Designing a minibinder against thiamine diphosphokinase

How does a small protein grip a surface that mixes oily side chains, charged groups and polar backbone? Covering the oily parts is generally favorable, but any polar group taken out of water needs a new partner. That is the problem posed by our target, thiamine diphosphokinase from Lactobacillales.

The target sequence is: MIERGIDPLVAIGDFDSLKPAELQLVRDHIKDIRQSIPEKDDTDTQLGLKVALQEHHADRLDIYGATGGRLDHFLANLWMVLEPRFKPYAPKIRMIDKQNTITFFLPGTYQIEKEPDKKYLAFVALTPMDHLTLFDEKYQLNDYQVKHPMSLASNEFVGETARFKFGSGVMCVIQSKDINRYN

Our 71-residue binder starts as: MSKLSKEEKEKLEELKELIKERKKKGYKLKEISEEEGGVILLFKNVETGKRDVIFLSMEIFIKLYKALKLN

Predicted structure:
């Protein structure tokens, strides 16, 4: 376990500013990493959630690598958030890649901020859901009942914020952008 | 960065932006720990005490480490 006040921008972009002890701590972690390269199982994200949320008491957990090219891994990670042991932590979890920010909500009323580089807004009901209201998005809903899981994709922010509420179930909100996949 | 794929370069830039965002909001990197399947970067806000965590899959972390030439 490393405990130090290293500025991550310095660690990534300017290695000459790291002290010798800080460099050694990073090297020691890299040695341990080599032993895990040959083979990883599908439970890696599950262990990360447990450690971050239960052992480190994270107020927010950003996960990179949950949305790679394999759709079966993404679906497994998405459904893992619905498990009783992880569901209470859903509002703390984000899954992030170059195109998407994926966030989760339990019943309530919310205002979310538009990310500057994102164009699209999706409300993905992961469960049946009642009293779904989209107050000020481009496409609005009032007291709508979602009878089965479904994606309300291709919505948009009108301004810099969006407000919504729902009375039951689990909501996944995705902000996304178009990307150039070959550049 | 001739050894990095386009995908690796994009992930590095995304990570740099998220770290920059946290620094602007008063977070400081407090801990780096290896867990099974990945690496945890623990940030703590110096004013509020809130803890933000970045979890990187092991594959992503190794690619970033090679790009940064830390060994």

Every structure and binding change here comes from a computer model's assessment of the interface, with nothing measured. Each round is compared with the parent, the best design so far.

1. With L29Y, in the binder's first strand, binding is expected to decrease relative to the parent. The leucine rests against target P8, whereas the tyrosine variant cannot be placed reliably on the target. We therefore have no trustworthy contacts to explain the loss, and leucine stays.

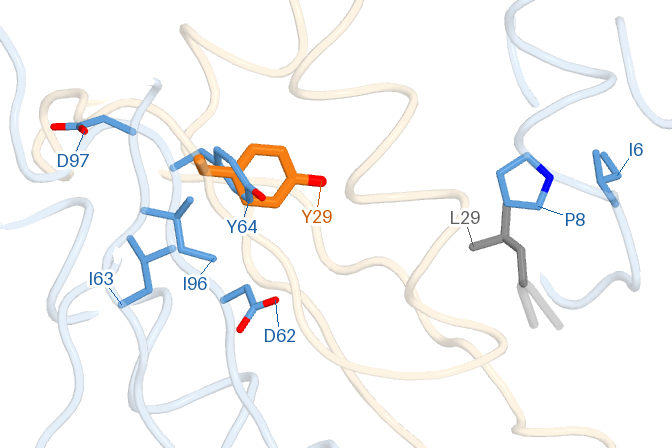
L29Y is laid onto the parent's pose near target I6, P8 and Y64, with the old side chain gray, the new one orange and target residues blue. Here and below, any dashes link polar atoms that lie close in one sampled model; a bond that most other predictions lack is treated as absent in the text.

2. E34I, also in the first strand, is expected to strengthen the complex. The glutamate lies against target H29 and I33, while the isoleucine only grazes target V26. The binder shifts, bringing its F61 onto target F15 as other contacts come and go. The benefit may come from removing a charge beside a largely nonpolar helix. E34I is carried forward.

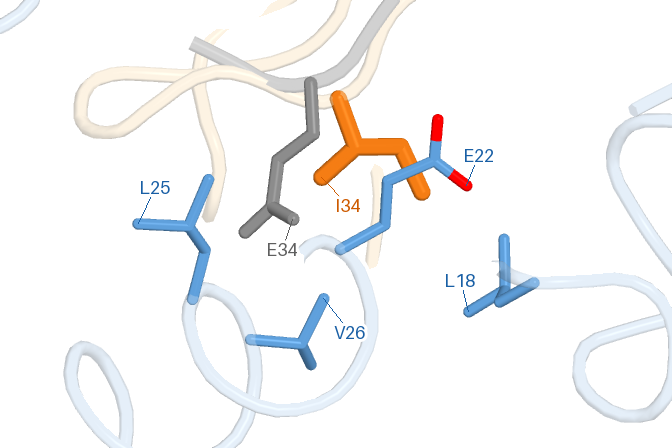
E34I is shown near target L18, E22, L25 and V26, with the old binder laid onto the new pose.

3. The R51Q substitution, in the third strand, seems to hurt predicted binding. The arginine's backbone hydrogen-bonds with target D59 and R60. Glutamine keeps the D59 pairing and reaches the backbone of target H56, but loses R60. The binder also moves, giving up contacts with target P8 and L9, so the cost may lie in how this particular parent resettles.

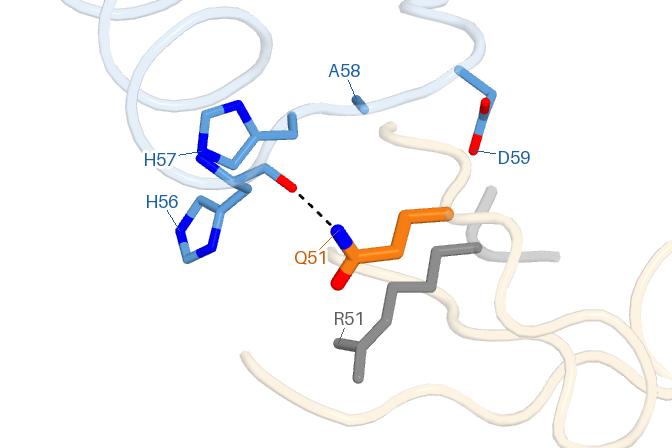
R51Q is shown beside target H56, H57, A58 and D59.

4. The E10D variant, altered in the first helix, shows essentially unchanged predicted binding. Glutamate only brushes target K98, and the shorter aspartate has no steady partner. There is apparently little to lose here, and we keep the parent.

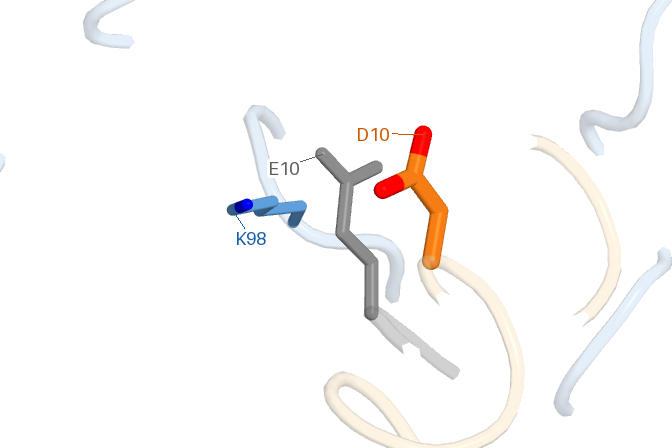
E10D is shown with target K98.

5. Consider K11I and L68F together, in the first and second helices. Relative to the parent, predicted affinity is raised. Binder position 11, previously without a stable contact, now meets target Y64. At binder position 68, leucine touches target I12, and phenylalanine spans both I12 and F15. The pose shifts too, bringing binder L42 against target H56. Both substitutions plausibly bury more nonpolar surface, but we cannot divide the credit. Both are carried forward.

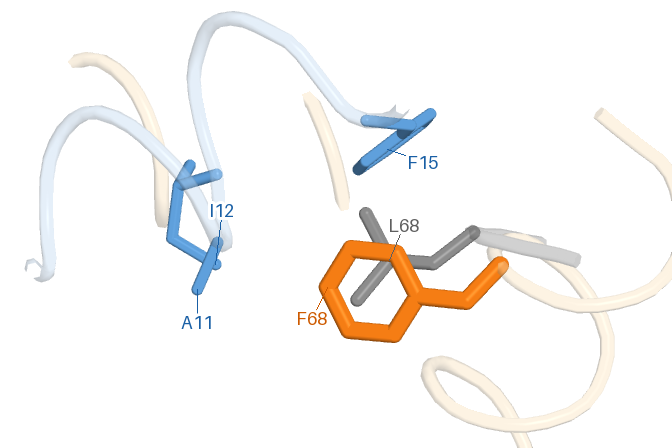
L68F is shown near target A11, I12 and F15, with the old binder laid onto the new pose.

6. With E31K in the first strand and N71T at the binder's tail, binding is expected to stay level. The glutamate skims target E3 and H56; in a shifted pose, lysine settles against H56. Neither tail residue holds a contact. The charge reversal seems tolerated in this pairing, and the parent stands.

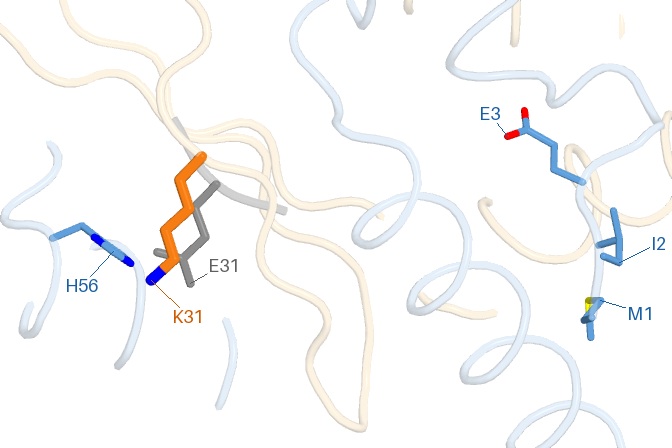
E31K is shown with target M1, I2, E3 and H56.

7. V53Y, in the third strand, is expected to weaken the complex greatly. Valine nestles among target A52, A58 and L61. Tyrosine keeps these neighbors and the backbone pairing, and even adds a hydrogen bond to target H56. Yet the binder moves, its L42 leaving target H56 and its M58 leaving target I33. This parent may accommodate the ring only at a cost elsewhere.

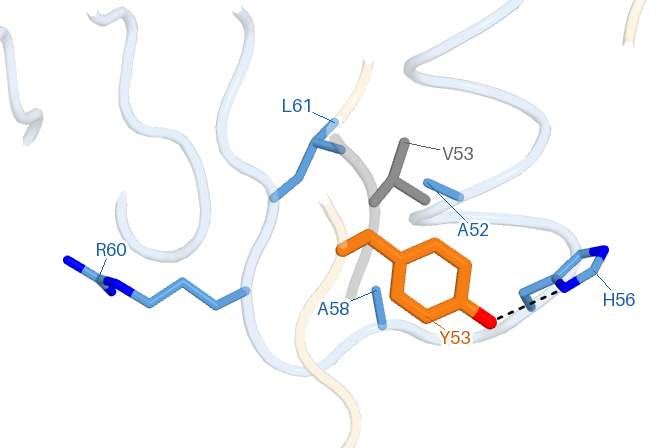
V53Y is shown among target A52, H56, A58, R60 and L61.

8. The M58P substitution, at the start of the second helix, seems to do nothing to predicted binding. Proline touches target I33 just as methionine does, and a helix's first turn often tolerates it. As the pose shifts, binder I32 gains contact with target I12 and binder L15 loses it, perhaps an even trade. Methionine stays.

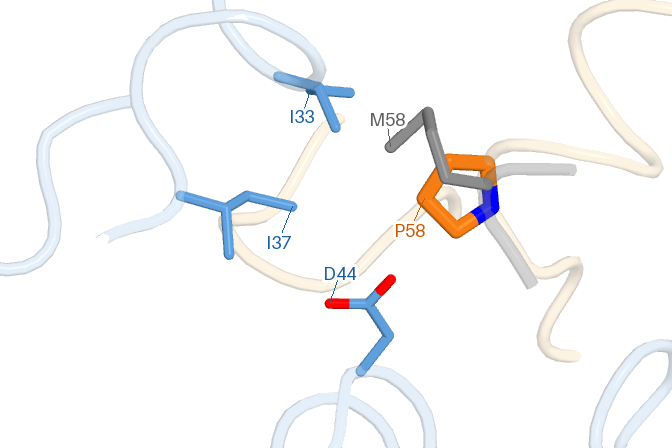
M58P is shown near target I33, I37 and D44.

9. The V53S variant shows reduced binding in the prediction. Serine preserves the backbone pairing with target R60 and D62 and adds a hydrogen bond to the R60 backbone, but it gives up valine's contacts with target A52, A58 and L61. A small polar group probably leaves that nonpolar hollow poorly filled, and we keep valine.

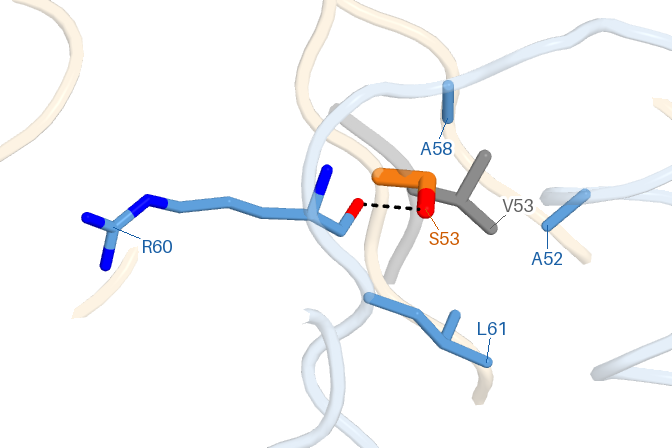
V53S is shown among target A52, A58, R60 and L61.

10. Consider S57P, where the third strand meets the second helix. Predicted affinity rises. Serine makes a backbone hydrogen bond with target Y64 and touches G65; proline gives these up and sits against target A66. Nearby contacts rearrange, with binder M58 trading target I33 for L25 and binder I62 reaching target H29. Proline's rigid ring may set this junction in a useful shape. S57P joins the parent.

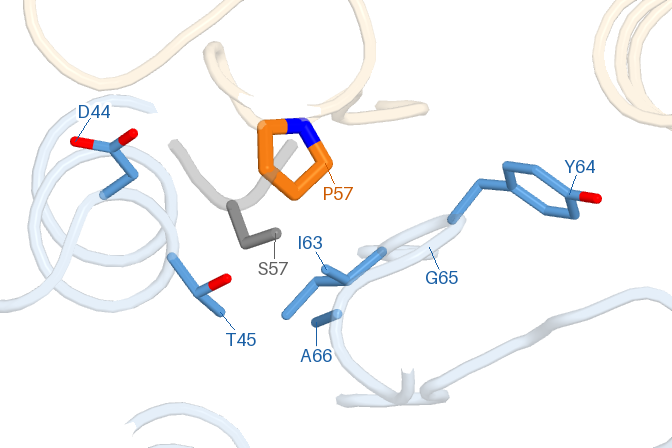
S57P is shown near target D44, Y64, G65 and A66.

11. With M58Y, binding is expected to decrease. Methionine lies along target L25 and H29, while tyrosine goes to I33. The pose shifts, separating binder I62 from target H29 and binder Y65 from target F15. The bulky aromatic ring may unseat the second helix, and it is not kept.

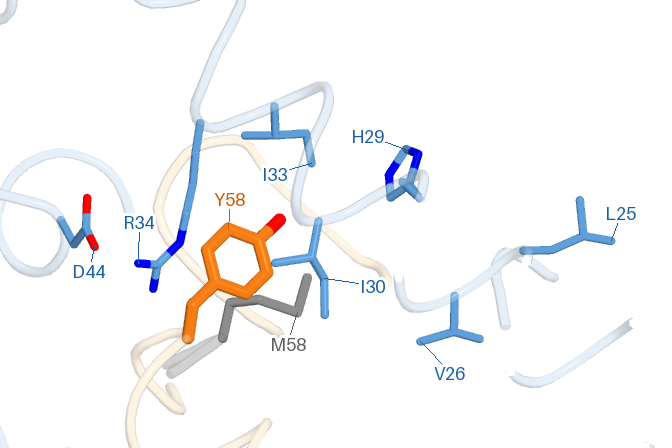
M58Y is shown with target L25, H29, I30 and I33.

12. L29K is expected to leave the complex about as stable as before. Leucine's contact with target P8 gives way to a lysine contact with target F15, and binder M58 loses target L25. Lysine's long hydrocarbon stem may stand in for leucine, but the parent remains.

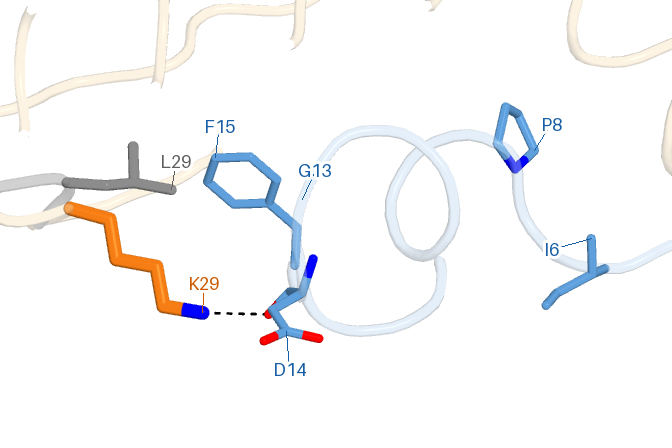
L29K is shown near target P8, G13, D14 and F15.

13. The L29F and Y65F substitutions together seem to make no difference to predicted binding. Binder F29 covers target G5 and A11 as well as P8. In the second helix, binder F65 keeps target F15 but loses the tyrosine's contacts with V26 and I30. Gain and loss may cancel, or both may be minor. Neither substitution is retained.

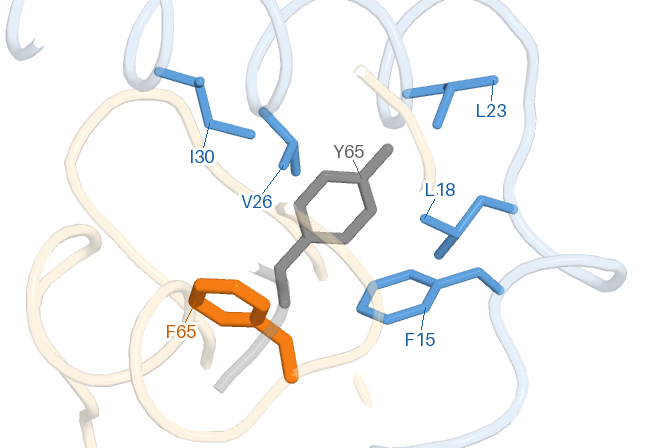
Y65F is shown among target F15, L18, V26 and I30.

14. The I40E variant, altered in the second strand, shows about the same computed binding. Glutamate keeps isoleucine's contact with target V51 and adds G48, while binder F55 loses target D44 and binder M58 loses target L25. Perhaps its carbon chain does the packing while the charge stays in water. Isoleucine stays.

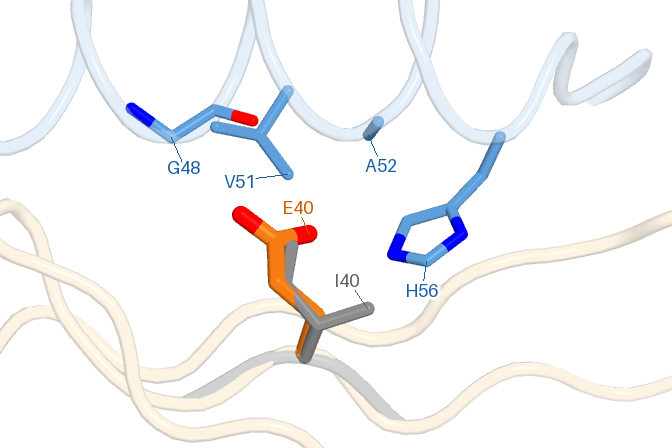
I40E is shown beside target G48, V51, A52 and H56.

15. Consider I54V, in the third strand. Predicted affinity falls sharply. Isoleucine scarcely reaches target D62, and valine actually gains contact with target Y64, so the local contacts do not explain the drop. Elsewhere, binder I11, L42 and F55 lose target Y64, H56 and I63, respectively. The extra carbon may support the surrounding packing, and we keep isoleucine.

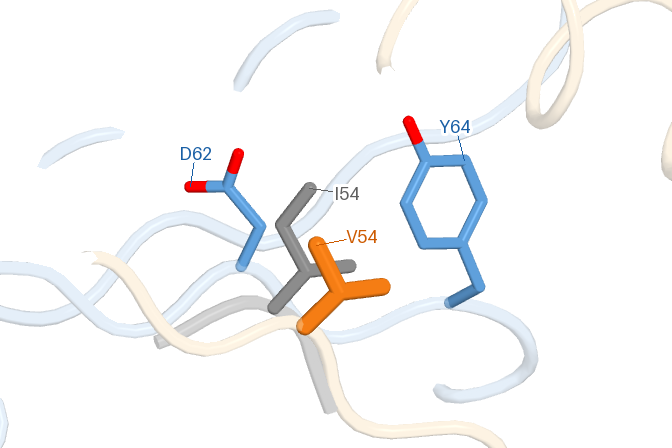
I54V is shown with target D62 and Y64.

16. With R51Q on the present parent, binding is expected to stay level. As in round 3, glutamine keeps target D59, gains the H56 backbone and loses R60. This time, however, the pose holds and nothing is lost elsewhere, suggesting that the earlier penalty came from the wider rearrangement. Arginine remains.

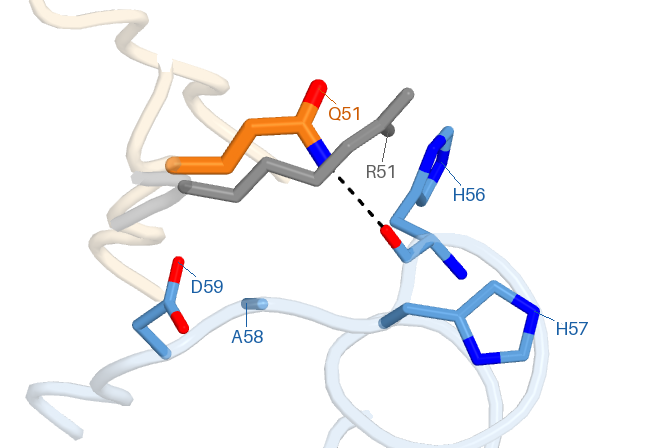
R51Q is shown next to target H56, H57, A58 and D59.

17. G37H in a binder loop, together with D52E in the third strand, is expected to weaken the complex. Glycine hardly reaches target D44 and L47; histidine lies against both and hydrogen-bonds to D44. Either acid at binder position 52 touches target R60. Meanwhile, binder E35 and E36 lose target V51 and L47, respectively. The loop may need glycine's flexibility, but we cannot blame either substitution alone. Both are dropped.

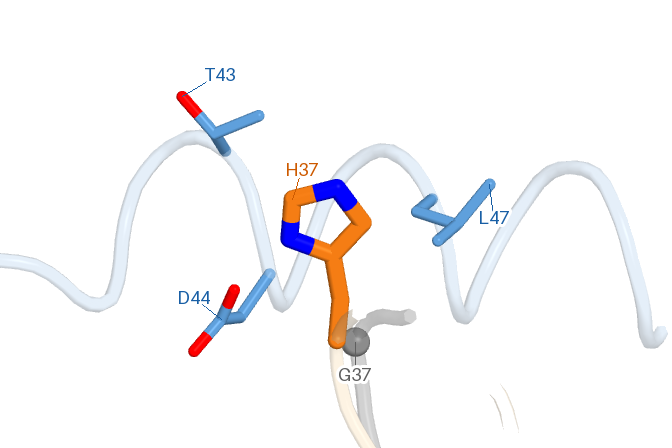
G37H is shown near target T43, D44 and L47.

18. The V53Y substitution, on the present parent, seems to leave predicted binding where it is. Tyrosine keeps the backbone pairing and target A58, but trades valine's contacts with target A52 and L61 for H56. Binder I40 and F55 pick up those abandoned residues, which may explain the contrast with round 7. The parent stands.

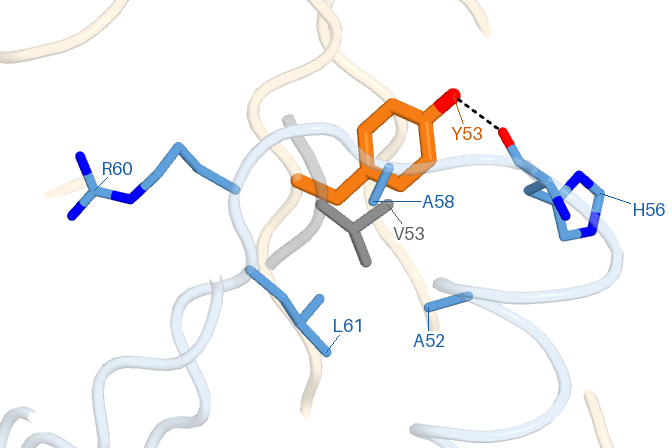
V53Y is shown with target A52, H56, A58, R60 and L61.

The best design is therefore the one from round 10, carrying K11I, E34I, S57P and L68F. It is predicted to bind far better than the start, with a confidently modelled interface.

Its sequence is: MSKLSKEEKEILEELKELIKERKKKGYKLKEISIEEGGVILLFKNVETGKRDVIFLPMEIFIKLYKAFKLN

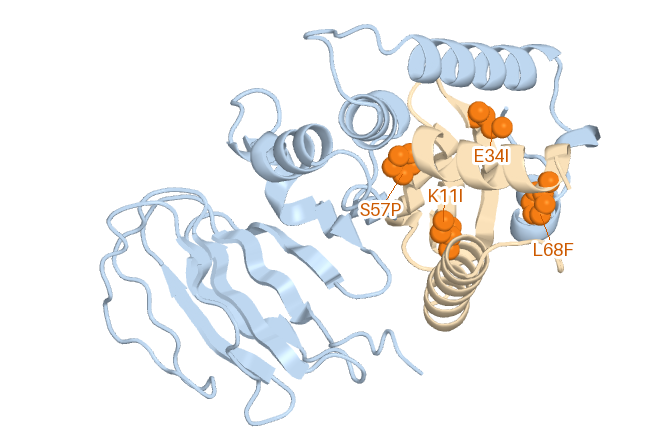
The whole final complex is shown with the target pale blue, the binder pale orange and the side chains that differ from the start as orange spheres.

So what does this target want? The predictions favor a binder strand that pairs its backbone, through positions 51, 53 and 55, with target D59, R60, D62 and Y64. Along that binder strand, they favor compact, nonpolar valine at 53, isoleucine at 54 and proline at 57, with F55 lying against target D44, G48 and I63.

Around the strand, they favor nonpolar side chains: isoleucine at binder position 34 and, as a pair, isoleucine at 11 against target Y64 and phenylalanine at 68 against target F15. Binder F61 and Y65 add aromatic cover over target F15 and V26, while binder E10, R22 and K69 form salt bridges with target K98, D62 and D16, respectively.

In the binder, the predictions argue against serine at 53, a shorter side chain at 54, tyrosine at 58, the combination of G37H and D52E and, with less structural certainty, tyrosine at 29. Glutamine at 51 and tyrosine at 53 are neutral at best, depending on the parent. They favor judging a substitution by the whole interface, since a new hydrogen bond can arrive together with a loss of packing elsewhere.